User: The target is archaeal transcription elongation factor Spt4.

Target sequence: MARRTSLVACKNCGTLVPRGSKVCPECGSTQFTENWSGMLVIIDPENSAIARELGIEKPVRKAILIGKKVMI

Starting nanobody, numbered sequentially: QVQLQESGGGLVQPGGSLRLSCAASGLISSIKIVGWFRQAPGKEREFVAMILPVLDPTDYADSVKGRFTISRDNGKNTVYLQMDSLKPEDTAVYYCAAASSLPALVDRPENYDSWGQGTQVTVSS

Computed backbone of the complex, before any changes:
Amino acid sequence: MARRTSLVACKNCGTLVPRGSKVCPECGSTQFTENWSGMLVIIDPENSAIARELGIEKPVRKAILIGKKVMI
Amino acid sequence: QVQLQESGGGLVQPGGSLRLSCAASGLISSIKIVGWFRQAPGKEREFVAMILPVLDPTDYADSVKGRFTISRDNGKNTVYLQMDSLKPEDTAVYYCAAASSLPALVDRPENYDSWGQGTQVTVSS
Repeated sequence: MARRTSLVACKNCGTLVPRGSKVCPECGSTQFTENWSGMLVIIDPENSAIARELGIEKPVRKAILIGKKVMI
Repeated sequence: QVQLQESGGGLVQPGGSLRLSCAASGLISSIKIVGWFRQAPGKEREFVAMILPVLDPTDYADSVKGRFTISRDNGKNTVYLQMDSLKPEDTAVYYCAAASSLPALVDRPENYDSWGQGTQVTVSS
């Protein structure tokens, strides 16, 4: 029953975390938003063409857009 | 070079629908974002909607949310703007725009480097 509204995005780096999280595990920011769109999930960056194109070197789950801001 | 050609504009009654198309040609693999903007007489060009080819996330101007839908075809060289529940306030020239790099902000016309010539949408009052 994991719905998109159960996730919030770190306003600094876009990392998606459960609602109620206190600190972003990736960048340490304490600011989150529900106003995000698009989810990029990279499980194996070494075998991902999209991770290579975006310069992502580790597994991630992040928002593509926060409001009008592109996070990738 | 990318070239963009809009089509599908016309005259429609309030409450009606139109579907705009934006056909891209040239170096289409370089496109990182496609947006729709509109300009009414005497006003600045304003953001309407955008889509990213990467995973197809979208966003909209508040004034059109729930009424307009942006999408891409399976060939991914044409972007559509489905416009429903049209109002006289939607009367404008609609422009398709694209950029070859991901902009920091999607709603700024200056962040788009290729533009179509525009198509007129007129909603009779």

Advisor: Nothing here is measured in a lab; every structure and outcome is a computational prediction.

User: In the binder's CDR3, Pro103 grazes target Val70 and Leu105 rests against target Lys69. Does P103L/L105Y compromise recognition of the target?

Advisor: Yes, predicted recognition is compromised, and the starting design remains the template, the best so far. The variant finds no reliable binding position. Losing proline may loosen the loop, but the two swaps cannot be separated here.

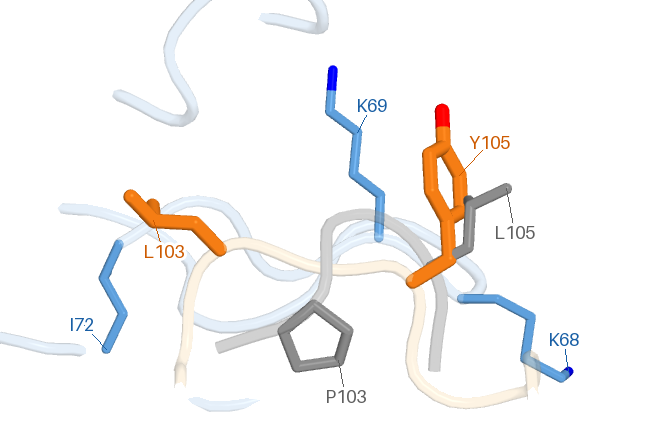
P103L/L105Y near target Lys68, Lys69 and Ile72, with old side chains gray, new ones orange and target residues blue. Each close-up shows one of several predicted models, with close polar atoms joined by dashes; the description keeps to bonds found in a majority of the models.

User: Binder Leu105 touches target Lys69, and binder Asp107 touches target Lys68. Should I expect L105D/D107Y to leave binding intact, or change it?

Advisor: Change it, much for the worse in the prediction, so the template stays. No convincing complex forms. Moving the negative charge along the loop may cost both a nonpolar contact and a well-placed acid beside the lysines.

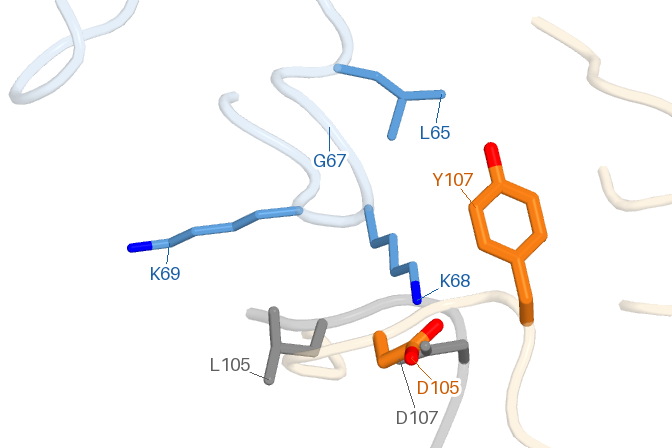
L105D/D107Y with target Leu65, Gly67, Lys68 and Lys69.

User: Binder Val54, in CDR2, meets target Ile50, while binder Ala104 makes a backbone-to-backbone hydrogen bond with target Val70. Predict the outcome of V54N/A104E on complex formation.

Advisor: Complex formation is predicted to be favoured, and this variant becomes the template. Asn54 has no lasting contact, Glu104 keeps the backbone bond, and binder Pro57 gains contact with target Gly38. An acid may suit the target's nearby lysines, though neither swap is isolated.

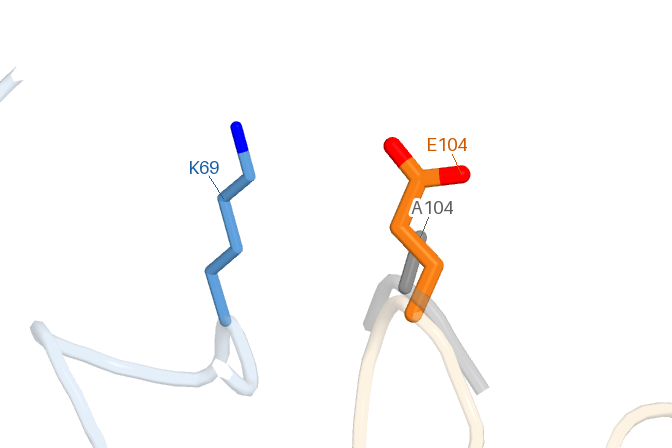
A104E beside target Lys69.

User: Binder Leu105 lies against target Lys69, and binder Val106 both touches target Lys68 and bonds to it backbone to backbone. How does L105Q/V106Q compare with the template in affinity?

Advisor: Its predicted affinity falls far short, and it is dropped. The model cannot place it with confidence. Lysine has a long nonpolar stem, which two polar glutamines probably cover less well than leucine and valine.

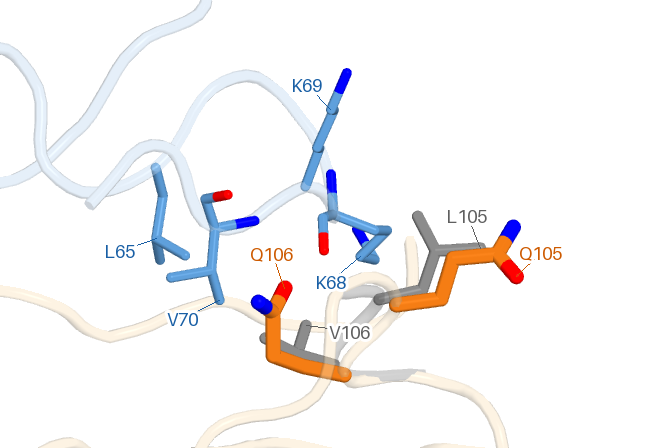
L105Q/V106Q laid onto the earlier design's pose, with target Leu65, Lys68, Lys69 and Val70.

User: In CDR2, Leu52 brushes target Ile64, and Leu55 sits against target Ile50 and Ile64. Does L52I/L55I compromise recognition?

Advisor: Yes, recognition is predicted to suffer, so both leucines stay. Ile52 still brushes Ile64, but Ile55 touches Ile64 without reaching Ile50, and binder Pro57 leaves target Gly38. Isoleucine branches closer to the backbone, so shape may matter here as well as greasiness.

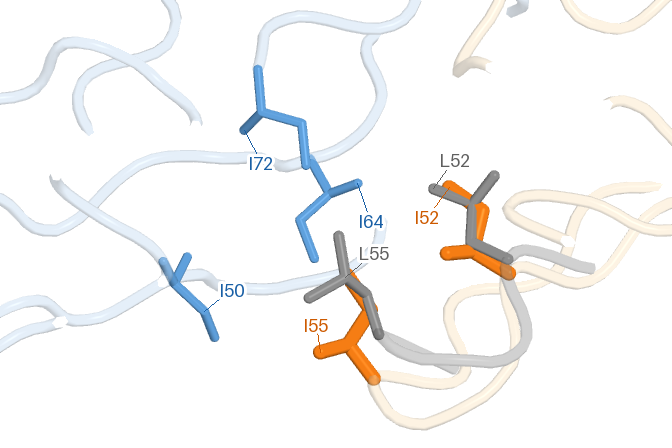
L52I/L55I with target Ile50, Ile64 and Ile72.

User: Binder Lys32, in CDR1, forms a salt bridge with target Glu53, and binder Asp59 forms one with target Lys68. Should I expect K32D/D59E to leave binding intact, or change it?

Advisor: Leave it about intact, as modelled, and the template is unchanged. Asp32 has no stable partner, while Glu59 keeps the bridge to Lys68 and also touches target Gly67. Either the Lys32 bridge contributes little or Glu59 offsets its loss.

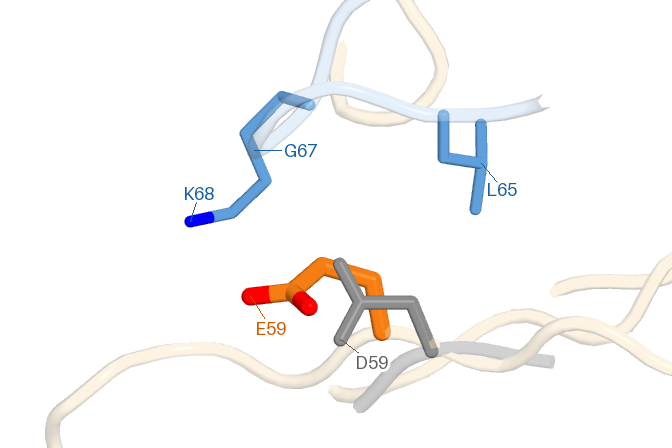
D59E with target Leu65, Gly67 and Lys68.

User: Binder Glu104 holds target Val70 through a backbone hydrogen bond. Predict the outcome of E104W on complex formation.

Advisor: Complex formation is predicted to be disfavoured, so Glu104 stays. Trp104 keeps the same bond, so the contacts do not explain the drop. Losing a negative charge near target Lys69, or adding bulk, could be responsible.

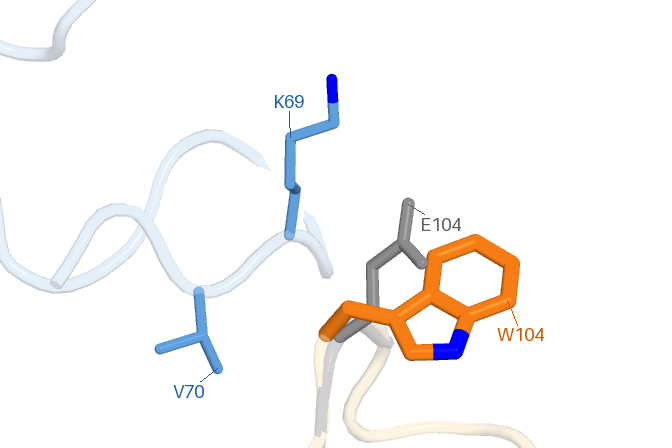
E104W with target Lys69 and Val70.

User: Binder Pro57 nestles against target Gly38 and Ile64. How does P57Q compare with the template in affinity?

Advisor: It far outperforms the template in predicted affinity and replaces it. Gln57 hydrogen-bonds to target Ser37 while lying against target Ile64 and Leu65. Binder Asp59 also gains contact with Leu65, as binder Met50 loses it. Glutamine probably suits this mixed surface, offering its stem to the nonpolar strand and its amide to the serine.

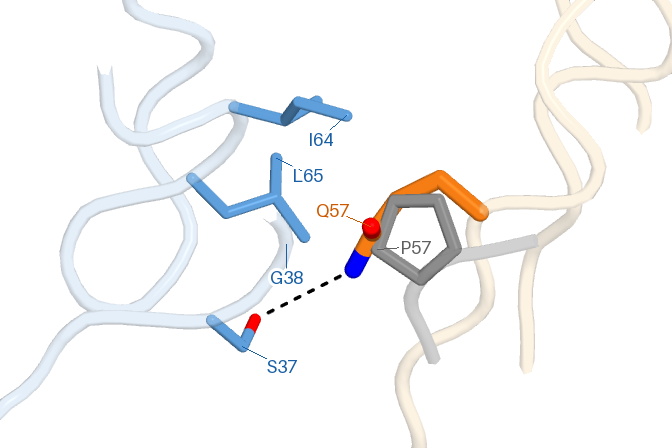
P57Q with target Ser37, Gly38, Ile64 and Leu65.

User: Binder Gln57 bonds to target Ser37 and touches target Ile64 and Leu65, while binder Leu105 meets target Lys69. Does Q57I/L105V compromise recognition?

Advisor: Yes, predicted recognition is severely compromised, and the template stands. Ile57 touches target Gly38, Ile64 and Leu65 without the hydrogen bond, and Val105 touches both target Lys68 and Lys69. Binder Leu55 loses target Ile50, and binder Asp59 loses Leu65. The missing bond is a plausible cause, though Val105 may contribute.

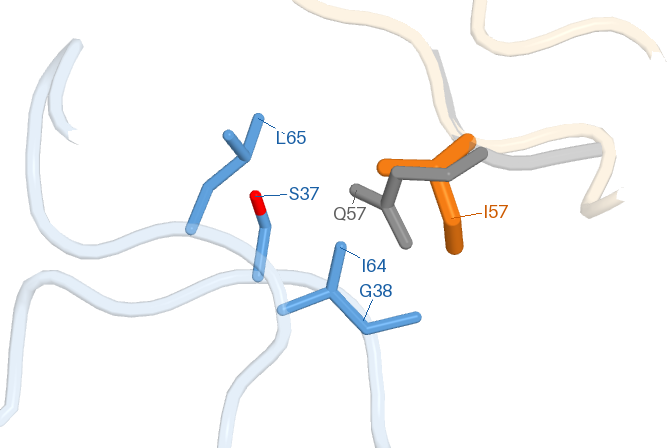
Q57I with target Ser37, Gly38, Ile64 and Leu65.

User: Binder Glu104 has its backbone bond to target Val70, and binder Leu105 leans on target Lys69. Should I expect E104Y/L105A to leave binding intact, or change it?

Advisor: Change it, for the worse according to the model, so neither swap is kept. Tyr104 retains the bond and reaches Lys69, but Ala105 only skims target Lys68 and Lys69. The ring apparently cannot make up for the lost acid, the shortened neighbour, or both.

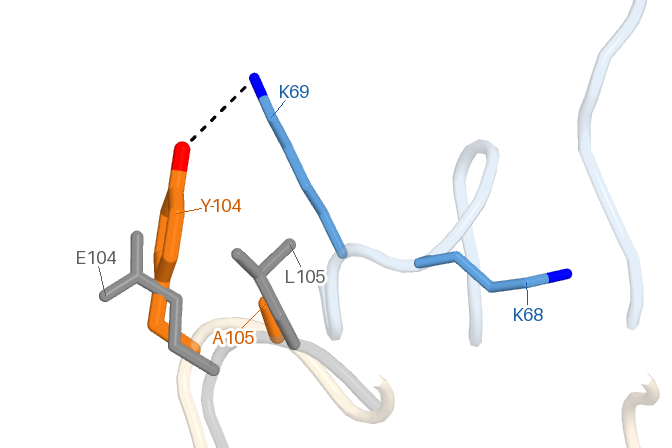
E104Y/L105A with target Lys68 and Lys69.

User: Binder Gln57 spans target Ser37, Ile64 and Leu65, with a hydrogen bond to the serine. Predict the outcome of Q57L on complex formation.

Advisor: Complex formation is predicted to be disfavoured, and Gln57 stays. Leu57 touches all three residues plus target Gly38, but its side chain cannot hydrogen-bond. Since proline and isoleucine also lack the amide, this single swap suggests that the polar bond is worth more than extra nonpolar contact.

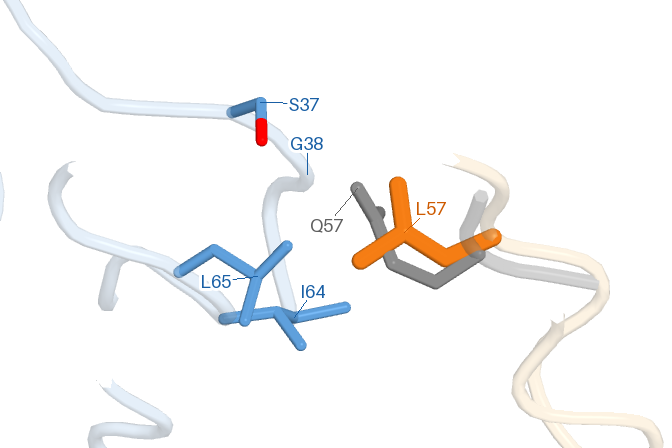
Q57L with target Ser37, Gly38, Ile64 and Leu65.

User: Binder Val106 sits against target Lys68, their backbones hydrogen-bonded. How does V106Q alone compare with the template in affinity?

Advisor: It falls far short in predicted affinity and is discarded. The modelled pose changes: Gln106 bonds to the backbone of target Lys22 and Val23 and touches Val23, while binder Phe47 loses Lys68. A compact nonpolar residue at 106 seems to anchor the loop at Lys68, which could also explain the L105Q/V106Q result.

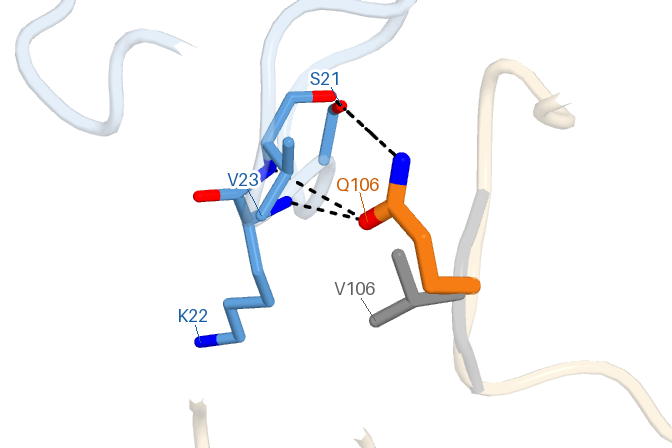
V106Q with the old binder laid onto the new pose, showing target Ser21, Lys22 and Val23.

User: Binder Asn54 only grazes target Glu53, and binder Leu105 rests on target Lys69. Does N54L/L105Y compromise recognition?

Advisor: No, predicted recognition improves, and this is the new template. Leu54 settles against Ile50, Glu53 and Leu54 of the target's helix, and Tyr105 keeps the Lys69 contact. Covering that largely nonpolar patch is a likely benefit, although the swaps share the credit. Tyrosine's acceptance here casts suspicion on P103L in the first variant, though that template differed.

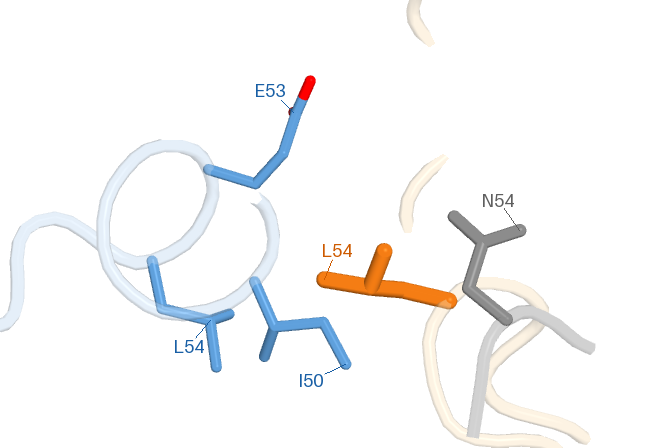
N54L with target Ile50, Glu53 and Leu54.

User: Binder Leu52 lightly touches target Ile64 and Ile72, and binder Tyr105 lies along target Lys69. Should I expect L52F/Y105I to leave binding intact, or change it?

Advisor: Change it, for the worse in the prediction, so the template holds. Phe52 presses on Ile72, Ile105 meets target Lys68 instead of Lys69, and binder Glu104 loses its own contact with Lys69. Uncovering that lysine may cost more than the new ring supplies.

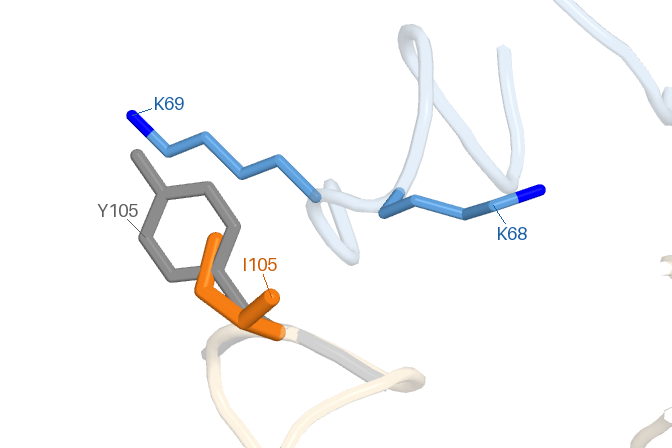
Y105I with target Lys68 and Lys69.

User: Start again from binder Leu52, brushing target Ile64 and Ile72, and binder Tyr105, against target Lys69. Predict the outcome of L52W/Y105K on complex formation.

Advisor: Complex formation is predicted to be disfavoured, and neither swap is carried forward. Trp52 reaches target Ile64, Val70 and Ile72, Lys105 touches target Lys68 and Lys69, and binder Leu55 gains target Leu54. However, binder Leu102 loses Ile72 and binder Glu104 loses Lys69. Tryptophan may crowd out Leu102, and Lys105 may be repelled by the target's lysines.

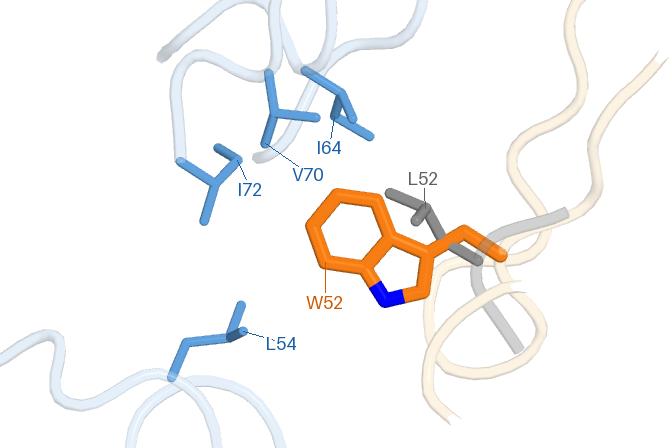
L52W with target Leu54, Ile64, Val70 and Ile72.

User: Binder Lys32 pairs with target Glu53, while binder Asp59 touches target Leu65 and forms a salt bridge with target Lys68. How does K32Y/D59W compare with the template in affinity?

Advisor: Its predicted affinity is far lower, with no trustworthy pose, so the template stays. Both charges are gone. K32D/D59E gave up Lys32 at no apparent cost while keeping an acid at 59, so the bulky, uncharged Trp59 is the likelier cause.

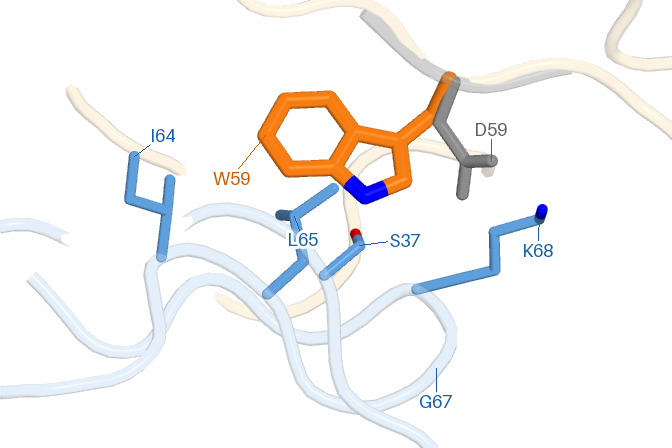
D59W laid onto the earlier design's pose, with target Ser37, Ile64, Leu65, Gly67 and Lys68.

User: Binder Leu102 contacts target Ile72, and binder Asp107 contacts target Lys68. Does L102V/D107V compromise recognition?

Advisor: Yes, predicted recognition is badly compromised, and the template is retained. Val102 meets target Val70 instead of Ile72, Val107 still touches Lys68, and binder Gln57 loses its bond to target Ser37. Shorter reach at 102 and lost charge at 107 could each unsettle the interface.

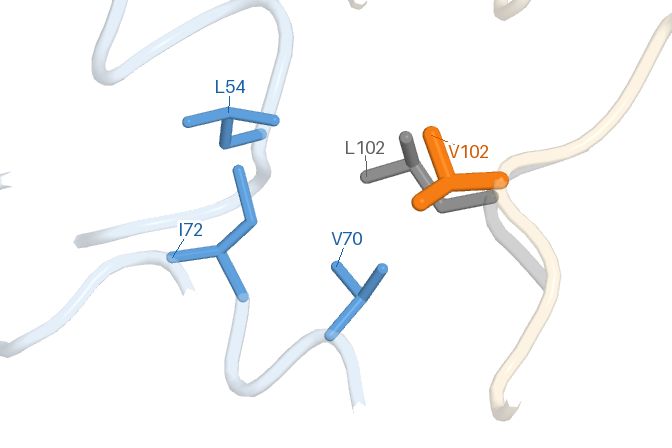
L102V with target Leu54, Val70 and Ile72.

User: Which design is best overall?

Advisor: The one carrying V54L/P57Q/A104E/L105Y relative to the start. It is predicted to bind far better, with a confidently modelled interface.

Final sequence: QVQLQESGGGLVQPGGSLRLSCAASGLISSIKIVGWFRQAPGKEREFVAMILPLLDQTDYADSVKGRFTISRDNGKNTVYLQMDSLKPEDTAVYYCAAASSLPEYVDRPENYDSWGQGTQVTVSS

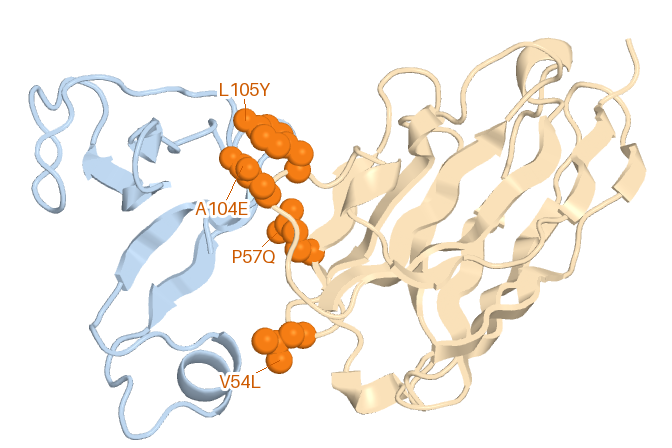
The whole final complex, with the target pale blue, the binder pale orange and side chains that differ from the start as orange spheres.

User: What does this target want from a binder?

Advisor: The predictions favour a binder that surrounds target Lys68 and Lys69 with nonpolar contacts, backbone bonds and acids. On the binder, that means compact Val106 and an acid at 59 for Lys68, supported by Phe47, Asp107 and a backbone bond from Tyr60. Binder Glu104 and Tyr105 cover Lys69, with Glu104 also bonding to the backbone of target Val70.

They also favour binder Gln57, whose amide reaches target Ser37 while its stem covers target Ile64 and Leu65. Leucines at binder 54, 55 and 102 suit the nonpolar surface formed by target Ile50, Leu54, Ile64 and Ile72. The salt bridge from binder Lys32 looks less important.

Single swaps argue against glutamine at binder 106, leucine at 57 and tryptophan at 104. Paired swaps argue, less decisively, against removing the acids at 59 and 107, replacing Pro103, putting large rings at 52, or placing small or charged residues at 105.